# A nanobody against a bacterial tRNA nucleotidyltransferase

A surface that mixes exposed hydrocarbon with charges and bare backbone poses a double problem. A binder has to cover the nonpolar part while replacing the hydrogen bonds that neighbouring polar groups would otherwise make with water. The target here, a bacterial tRNA nucleotidyltransferase or a domain of it, presented such a surface to a nanobody.

Target sequence: MLNLKKKYLNNFKVVREKIKDVEERDKIRNFQPPISGKYIMDYFGIKPCKEIGLIKERIKEAILNGDINNDAIQAKELMMIIGEGLGLKKYEK

Starting nanobody: DVQLVESGGGLVNPGGSLRLSCAASGRTSSIGMMGWFRQAPGKEREFVVAIYGDRILNDAVSLEGRFTISRDNAKNTVYLQINSLRPEDTAVYYCASQPGSRISLKTIPERFDYWGQGTLVTVSS

This is the structural model for those sequences.
């Protein structure tokens, strides 16, 4: 009786911890960075391409790593830095 | 695989100026950001200013416009011009860099991968 009750409670705890871990991972995977693909395309004067995805993923990783805050000002700053490293220039005209 | 060497420190009078240099060697193509920190006696290392491309990142230390960073890409060298020197500017000045593969806008020492040996600036009081 006592051992079965402890085993049941421990199984509940393990299941609850697993659900919490999955929820936290899904929340992190599904968050949207504060800079849209349209904004990136308009800023650099480019059409949908792999560089847009690369920029968005690096911004997302930077927020998750604490390299920038999740705010549009710092995300734009990092977008400009990453874009220069990829050979992109601000679209003028 | 990146080496940073500072030079240009020394003893100066209040109100004077100094230009510090940081020459990079090794895998310099991997460098994304270069900048300056300083550490006064008994204090923690604090961020001064950094540069990546033609962008400049400032902090409270550079508030009064007395610190100007510039880069000479041909020489892989970054400069710190310090004007209107004051006794509180006395510190060891360190050059530091981040790789272009990971740029952080958190300007704390833990986010910089490569460091120079430091150059001492002493402002007489």
């Amino acid at each position: 009786m006592l051992n079965l009750k402890k085993k049941y409670l421990n199984n509940f705890k393990v299941v609850r911890e697993k659900i919490k871990d999955v929820e936290e991972r899904d929340k992190i995977r599904n968050f949207q960075p504060p800079i849209s693909g349209k904004y990136i395309m308009d800023y650099f004067g480019i059409k949908p391409c792999k560089e847009i995805g690369l920029i968005k993923e690096r911004i997302k990783e930077a927020i998750l790593n604490g390299d920038i805050n999740n705010d549009a000002i710092q995300a734009k700053e990092l977008m400009m830095i990453i874009g220069e490293g990829l050979g992109l220039k601000k679209y003028e005209k | 695989d990146v080496q940073l060497v500072e030079s240009g420190g020394g003893l100066v009078n209040p109100g004077g100026s100094l230009r510090l240099s940081c020459a990079a060697s090794g895998r310099t193509s991997s460098i994304g950001m270069m900048g300056w920190f300083r550490q006064a006696p008994g204090k923690e290392r604090e961020f001064v200013v950094a540069i990546y491309g033609d962008r400049i990142l400032n902090d409270a230390v550079s508030l009064e416009g007395r610190f100007t960073i510039s880069r000479d890409n041909a020489k892989n060298t970054v400069y710190l011009q310090i004007n209107s020197l004051r006794p509180e500017d006395t510190a060891v000045y360190y050059c530091a860099s981040q790789p272009g593969s990971r740029i952080s806008l958190k300007t704390i020492p833990e986010r910089f991968d490569y460091w120079g040996q430091g150059t001492l600036v002493t402002v007489s009081s």

Residues are numbered sequentially along each chain, not by an antibody scheme. On the target, a helix displayed nonpolar Leu78, Met80 and Ile81 among Gln74, Glu77 and Glu84. Nearby lay helical Arg58 and Asn65, and a loop running from Gly66 to Asn69 that carried the acidic Asp67. The nanobody's CDR2 met the Ile81 helix, while CDR3 spanned helix and loop.

All structures and effects on binding below are a model's plausible estimates, computed rather than measured. Each step was compared with the working design, the best found up to that point.

## 1. R55H + R111K

Arg55 in CDR2 formed a salt bridge with target Glu77 and rested on Met80 and Ile81. Arg111 in CDR3 paired with target Asp67 and hydrogen-bonded to the backbone of Asn65 and Gly66.

The double mutant was predicted to bind better and became the working design. His55 kept the Ile81 contact without the salt bridge, while Lys111 retained the bonds to Asp67 and Asn65. The Glu77 pairing thus seemed dispensable, perhaps because exposed ion pairs gain little over hydration. The shorter list of contacts did not explain the gain, and neither mutation could be credited alone.

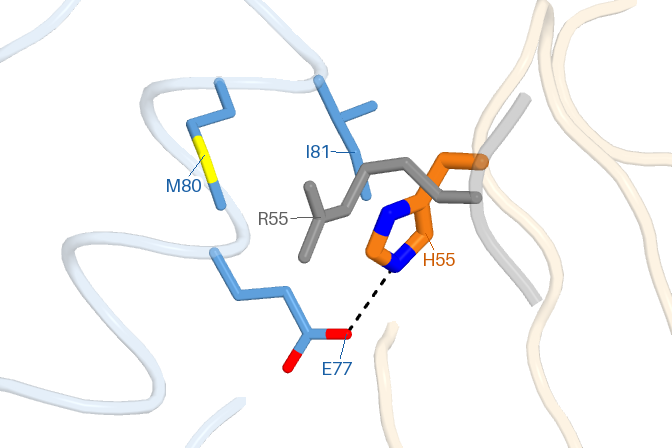
R55H near target Glu77, Met80 and Ile81, with the old side chain in gray, the new one in orange and target residues in blue. The close-ups each come from a single predicted structure, whose polar contacts are dashed; the text follows the consensus of the predictions, so the two can differ.

## 2. M33A + Y52R

Met33 in CDR1 had no steady contact with the target, whereas Tyr52 in CDR2 lay against target Ile81.

Together, the mutations were expected to reduce affinity greatly and were discarded. Arg52 only grazed Ile81, and Ala33 made no lasting contact. Binder Lys106 gained contacts along the target loop, but backbone hydrogen bonds from the nanobody to Glu84 and Arg58 disappeared. A charged side chain may have suited Ile81 poorly, or removing methionine may have unsettled the binding loops.

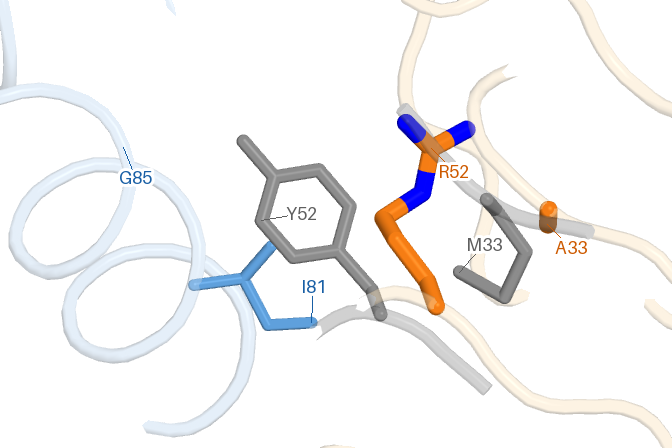
Y52R and M33A, shown with target Ile81 and Gly85.

## 3. N58K + D113A

Neither the nanobody's Asn58 in CDR2 nor its Asp113 in CDR3 touched the target consistently.

This pair was predicted to be advantageous and was carried forward. The new residues also stayed out of contact. Elsewhere, binder Tyr52 reached target Gly85, and binder Arg102 and Lys106 settled against Asp67, although Ser104 lost its bond to the Asp67 side chain. Both mutations made the nanobody more positive, which may have suited this acidic patch, but any effect was indirect.

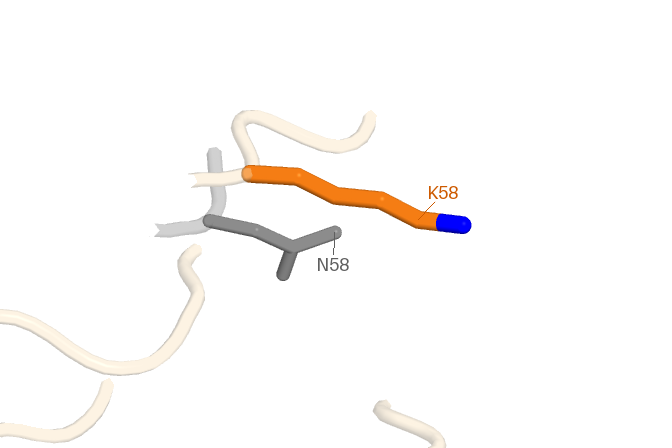
N58K on the nanobody, with no target residue near enough to be drawn.

## 4. S104G + K106Q

In CDR3, Ser104 lay against target Asp67 and hydrogen-bonded to its backbone. Lys106 ran along target Gly66, Asp67 and Ile68 and bonded to Asn69.

The variant was predicted to bind far worse and was dropped. Gly104 merely brushed Asp67 and Ile68, while Gln106 kept only the Asp67 and Asn69 contacts. Binder Gly100 also lost its bond to target Arg58. Removing a hydroxyl and a positive charge together probably loosened the hold on the loop.

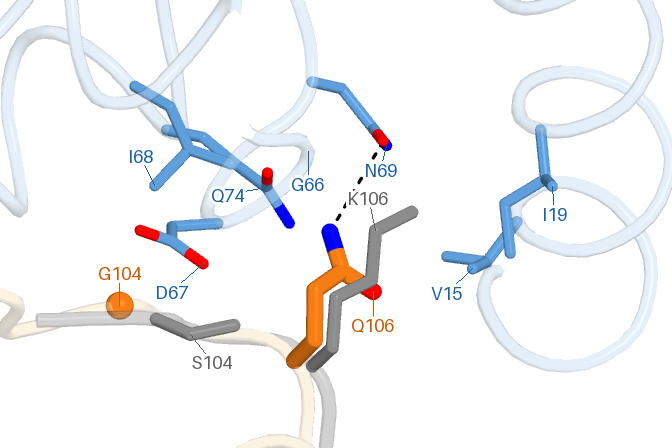
K106Q and S104G near target Gly66 to Asn69, with the old binder laid onto the new pose.

## 5. Y52V

The ring of binder Tyr52 covered target Ile81 and Gly85.

Valine was predicted to be severely damaging, so tyrosine stayed. The variant could not be placed on the target with confidence. Although valine is nonpolar, it branches close to the backbone, and that shape may have fitted this part of CDR2 poorly.

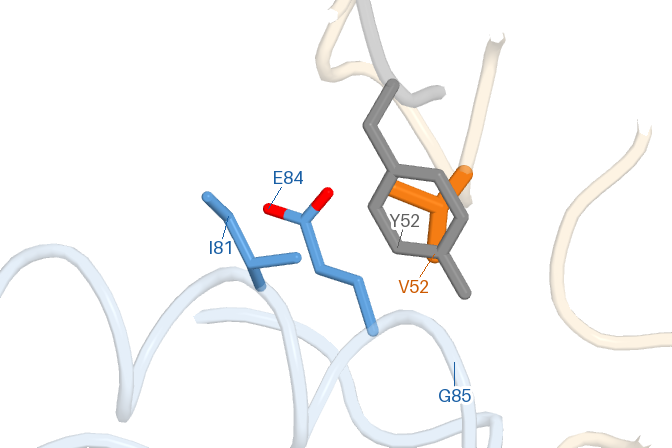
Y52V beside target Ile81, Glu84 and Gly85.

## 6. Y52N

The same tyrosine, still resting on target Ile81 and Gly85, was next replaced by asparagine.

This mutation was predicted to strengthen binding and joined the working design. Asn52 touched Ile81 but not Gly85, and binder Lys106 gained a hydrogen bond to the backbone of target Gly66. An aromatic ring was apparently unnecessary. Like tyrosine and unlike valine, asparagine is unbranched at its first side-chain carbon, and unlike arginine it is neutral. Those features may have mattered, though the contacts did not settle why it surpassed tyrosine.

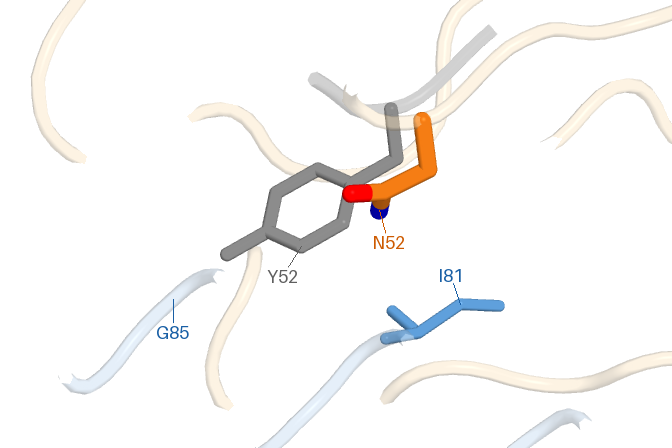
Y52N beside target Ile81 and Gly85.

## 7. L105H

Leu105 in CDR3 nestled among target Ile68, Gln74 and Glu77, with its backbone hydrogen-bonded to that of Asp67.

Histidine was expected to reduce affinity sharply, and leucine was retained. No reliable arrangement of the complex emerged. A flat, polar ring was presumably a poor substitute for an aliphatic side chain fitted between the target's loop and helix.

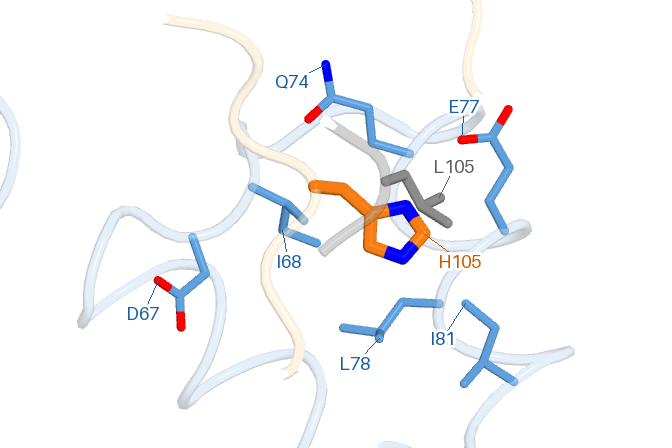
L105H among target Asp67, Ile68, Gln74, Glu77, Leu78 and Ile81.

## 8. G100Y

Gly100 in CDR3 engaged target Arg58 through a backbone hydrogen bond.

Tyrosine was predicted to be tolerated, with binding essentially unchanged, and the working design kept glycine. Tyr100 preserved the Arg58 bond, lay on target Ile82 and Gly85, and bonded to the Ile82 backbone. There was evidently room for a ring, but the added contacts may have been offset by the cost of immobilizing and desolvating it.

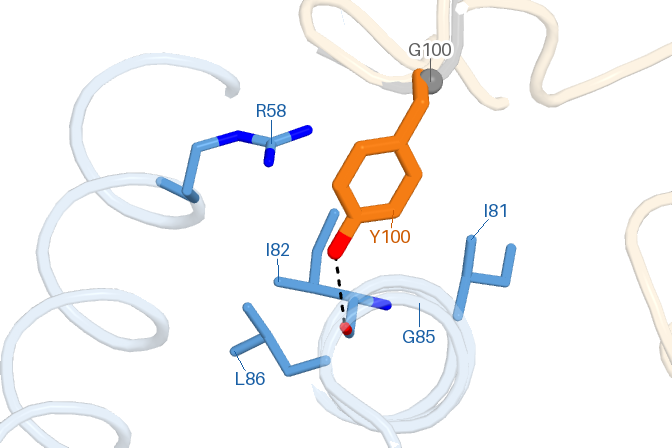
G100Y near target Arg58, Ile81, Ile82, Gly85 and Leu86.

## 9. D54L + K111Y

Asp54 in CDR2 made a backbone hydrogen bond to target Glu84, despite the proximity of their like charges. Binder Lys111 paired with target Asp67 and bonded to the Asn65 backbone.

The combination was predicted to weaken binding greatly and was set aside. Leu54 scarcely reached Glu84. Tyr111 lay on Gly66 and Asp67 and bonded to the Gly66 backbone, but could form no salt bridge. Any relief of repulsion was probably outweighed by the lost polar interactions, with each mutation's share unknown.

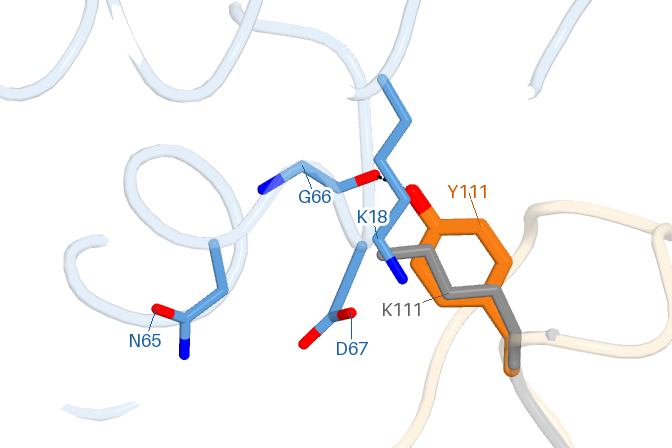
K111Y near target Asn65, Gly66 and Asp67, with the old binder laid onto the new pose.

## 10. I103T + S104A

Ile103 in CDR3 sat on target Leu78 and Ile81, while its neighbour Ser104 bonded to the backbone of target Asp67.

A much worse binder was predicted, and neither mutation was kept. Its placement on the target was uncertain. The exchange put a hydroxyl where the target offered hydrocarbon and removed one where it offered a hydrogen bond, so either mismatch could have been responsible.

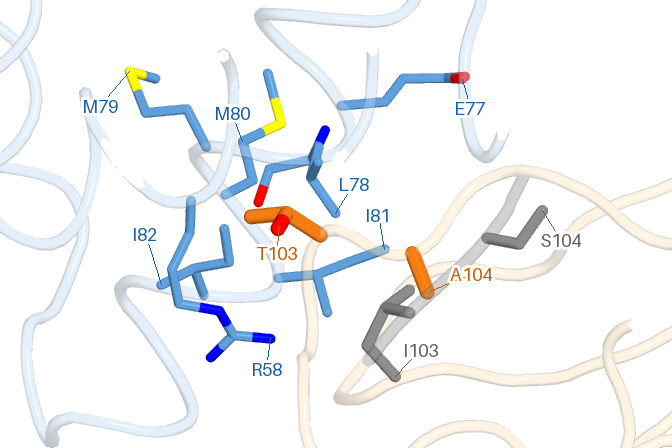
I103T and S104A near target Arg58, Leu78 and Ile81, with the variant laid onto the earlier design's pose.

## 11. S101T + S104Y

Ser101 in CDR3 bonded through its backbone to target Arg58, and Ser104 fitted closely against target Asp67.

These mutations were predicted to be highly damaging and were not adopted. The prediction gave no dependable binding mode. Tyrosine may have been too large for the space beside Asp67, although an effect of the branched Thr101 could not be excluded.

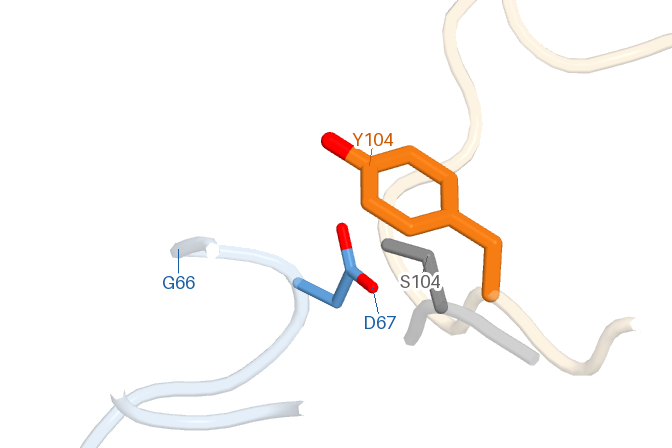
S104Y beside target Gly66 and Asp67.

## 12. S101Q + I103K

Binder Ser101 held its backbone bond to target Arg58, and binder Ile103 covered the nonpolar pair Leu78 and Ile81.

The pair was expected to cause a large loss of affinity, leaving the working design unchanged. How the variant would sit on the target remained unresolved. Lysine would bring a charge onto hydrocarbon and near the positive Arg58, a plausible penalty, but it was not tested apart from Gln101.

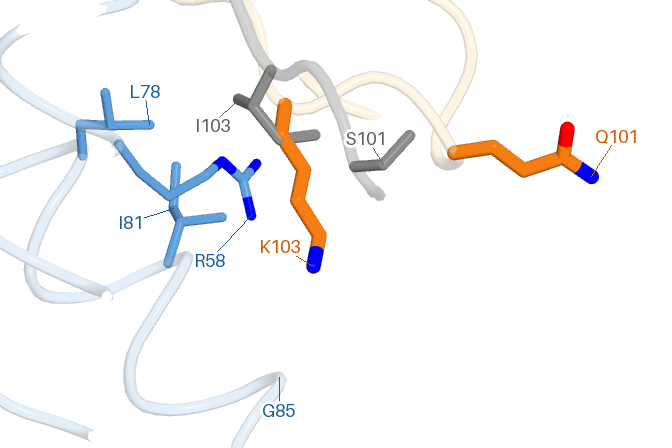
I103K and S101Q near target Arg58, Leu78, Ile81 and Gly85.

## 13. S101E + K106S

Binder Ser101 was again bonded to target Arg58. Binder Lys106 lay along target Asp67 and Ile68, bonding to Asn69 and the Gly66 backbone.

This variant was predicted to bind worse and was passed over. Glu101 kept the backbone bond to Arg58 but formed no salt bridge with it. Ser106 made only a backbone-to-backbone bond with Asp67, and binder Asn52 lost contact with Ile81. Serine was probably too short to replace lysine along the loop, and the added negative charge may also have hurt.

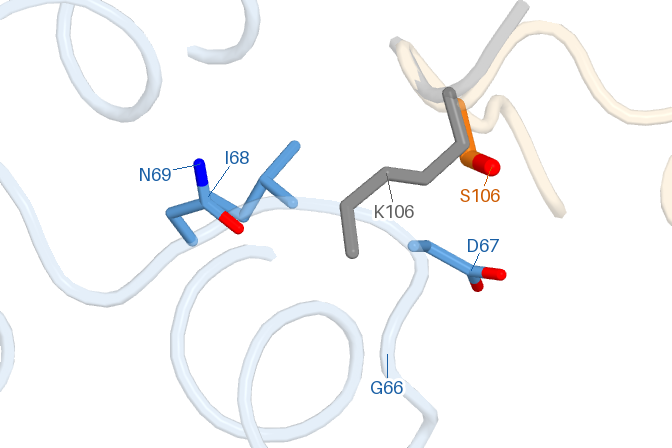
K106S beside target Gly66, Asp67, Ile68 and Asn69.

## 14. S104T

Binder Ser104 pressed against target Asp67 and hydrogen-bonded to its backbone. Threonine would keep the hydroxyl and add a methyl group.

The mutation was predicted to weaken binding severely, so serine remained. Thr104 made the same contacts, yet binder Lys106 and Lys111 lost their bonds to the backbone of target Gly66 and Asn65, respectively. The methyl group probably shifted CDR3 enough to disturb its neighbours. A need for both small size and a hydroxyl would also fit the glycine, alanine and tyrosine variants.

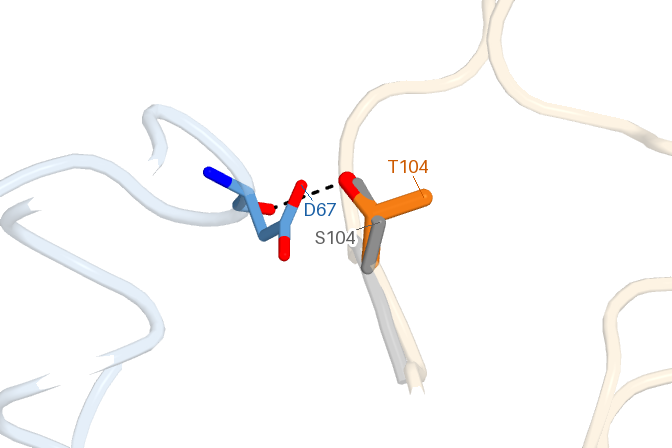
S104T beside target Asp67.

## 15. N52G + R102T

Binder Asn52 touched target Ile81. Arg102 in CDR3 lay against target Asn65 and Asp67, forming a salt bridge with the latter.

Binding was predicted to be far worse, and both mutations were rejected. Gly52 hardly met Ile81, and Thr102 only skimmed target Arg58. Binder Ser104 regained a bond to the Asp67 side chain, but Lys106 lost its contact with target Ile68 and Lys111 its bond to Asn65. The shorter residues seemed to loosen the hold on helix and loop at once.

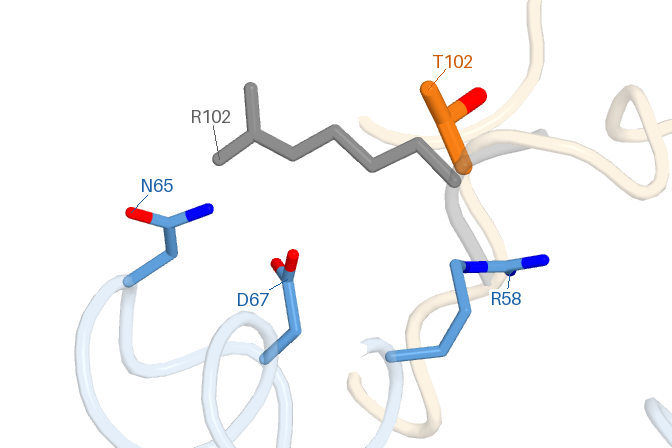
R102T near target Arg58, Asn65 and Asp67.

## 16. G100N + L105W

Binder Gly100 bonded through its backbone to target Arg58, while Leu105 occupied the space among target Ile68, Gln74 and Glu77.

The two were expected to reduce affinity drastically and were not kept. No trustworthy structure of the complex resulted. Position 100 had already accepted tyrosine, so tryptophan was the likelier cause. Like histidine, its rigid ring may have fitted poorly in place of leucine.

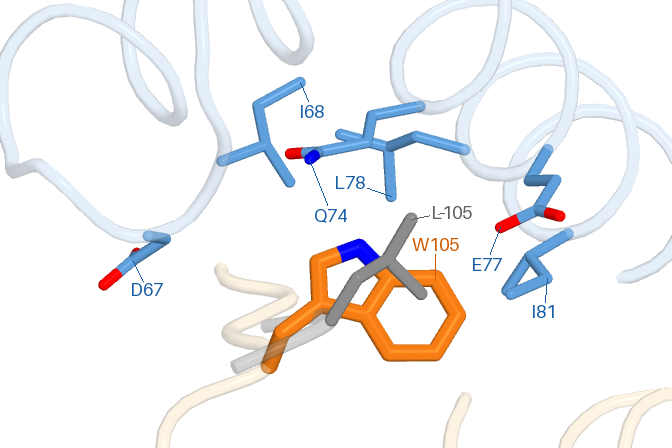
L105W among target Asp67, Ile68, Gln74, Glu77, Leu78 and Ile81.

## The resulting design and what the target wants

The best design overall came from step 6 and carried Y52N + R55H + N58K + R111K + D113A. It was predicted to bind far better than the starting nanobody, with a confidently modelled interface.

Final nanobody: DVQLVESGGGLVNPGGSLRLSCAASGRTSSIGMMGWFRQAPGKEREFVVAINGDHILKDAVSLEGRFTISRDNAKNTVYLQINSLRPEDTAVYYCASQPGSRISLKTIPEKFAYWGQGTLVTVSS

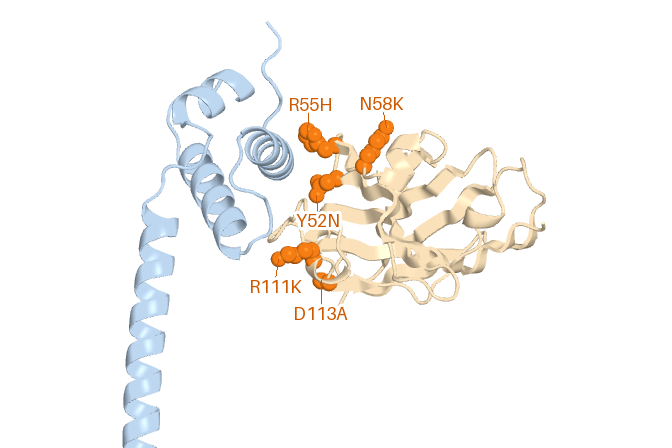
The final complex, with the target in pale blue, the nanobody in pale orange and the side chains that differ from the start as orange spheres.

The predictions favored an interface carried mainly by CDR3. Against the target's Asp67 loop, they favored a small hydroxyl at binder position 104, specifically serine, surrounded by long, positive side chains: Arg102 and Lys111 for salt bridges, and Lys106 to follow the loop. Aliphatic residues suited the adjoining surface, with Ile103 on target Leu78 and Ile81, and Leu105 between loop and helix. Binder positions 100 and 101 held target Arg58 through their backbones, and extra bulk at 100 brought no predicted gain.

In CDR2, the predictions favored a compact, neutral Asn52 on target Ile81, with His55 on Met80 and Ile81 and Asp54 retained beside Glu84. Added positive charge outside the contact area also accompanied a predicted improvement.

The clearest things to avoid, each tested alone, were valine at binder position 52, threonine at 104 and histidine at 105. Paired mutations argued less directly against polar residues at 103, tryptophan at 105, and loss of the positive charges facing the target's Asp67 loop.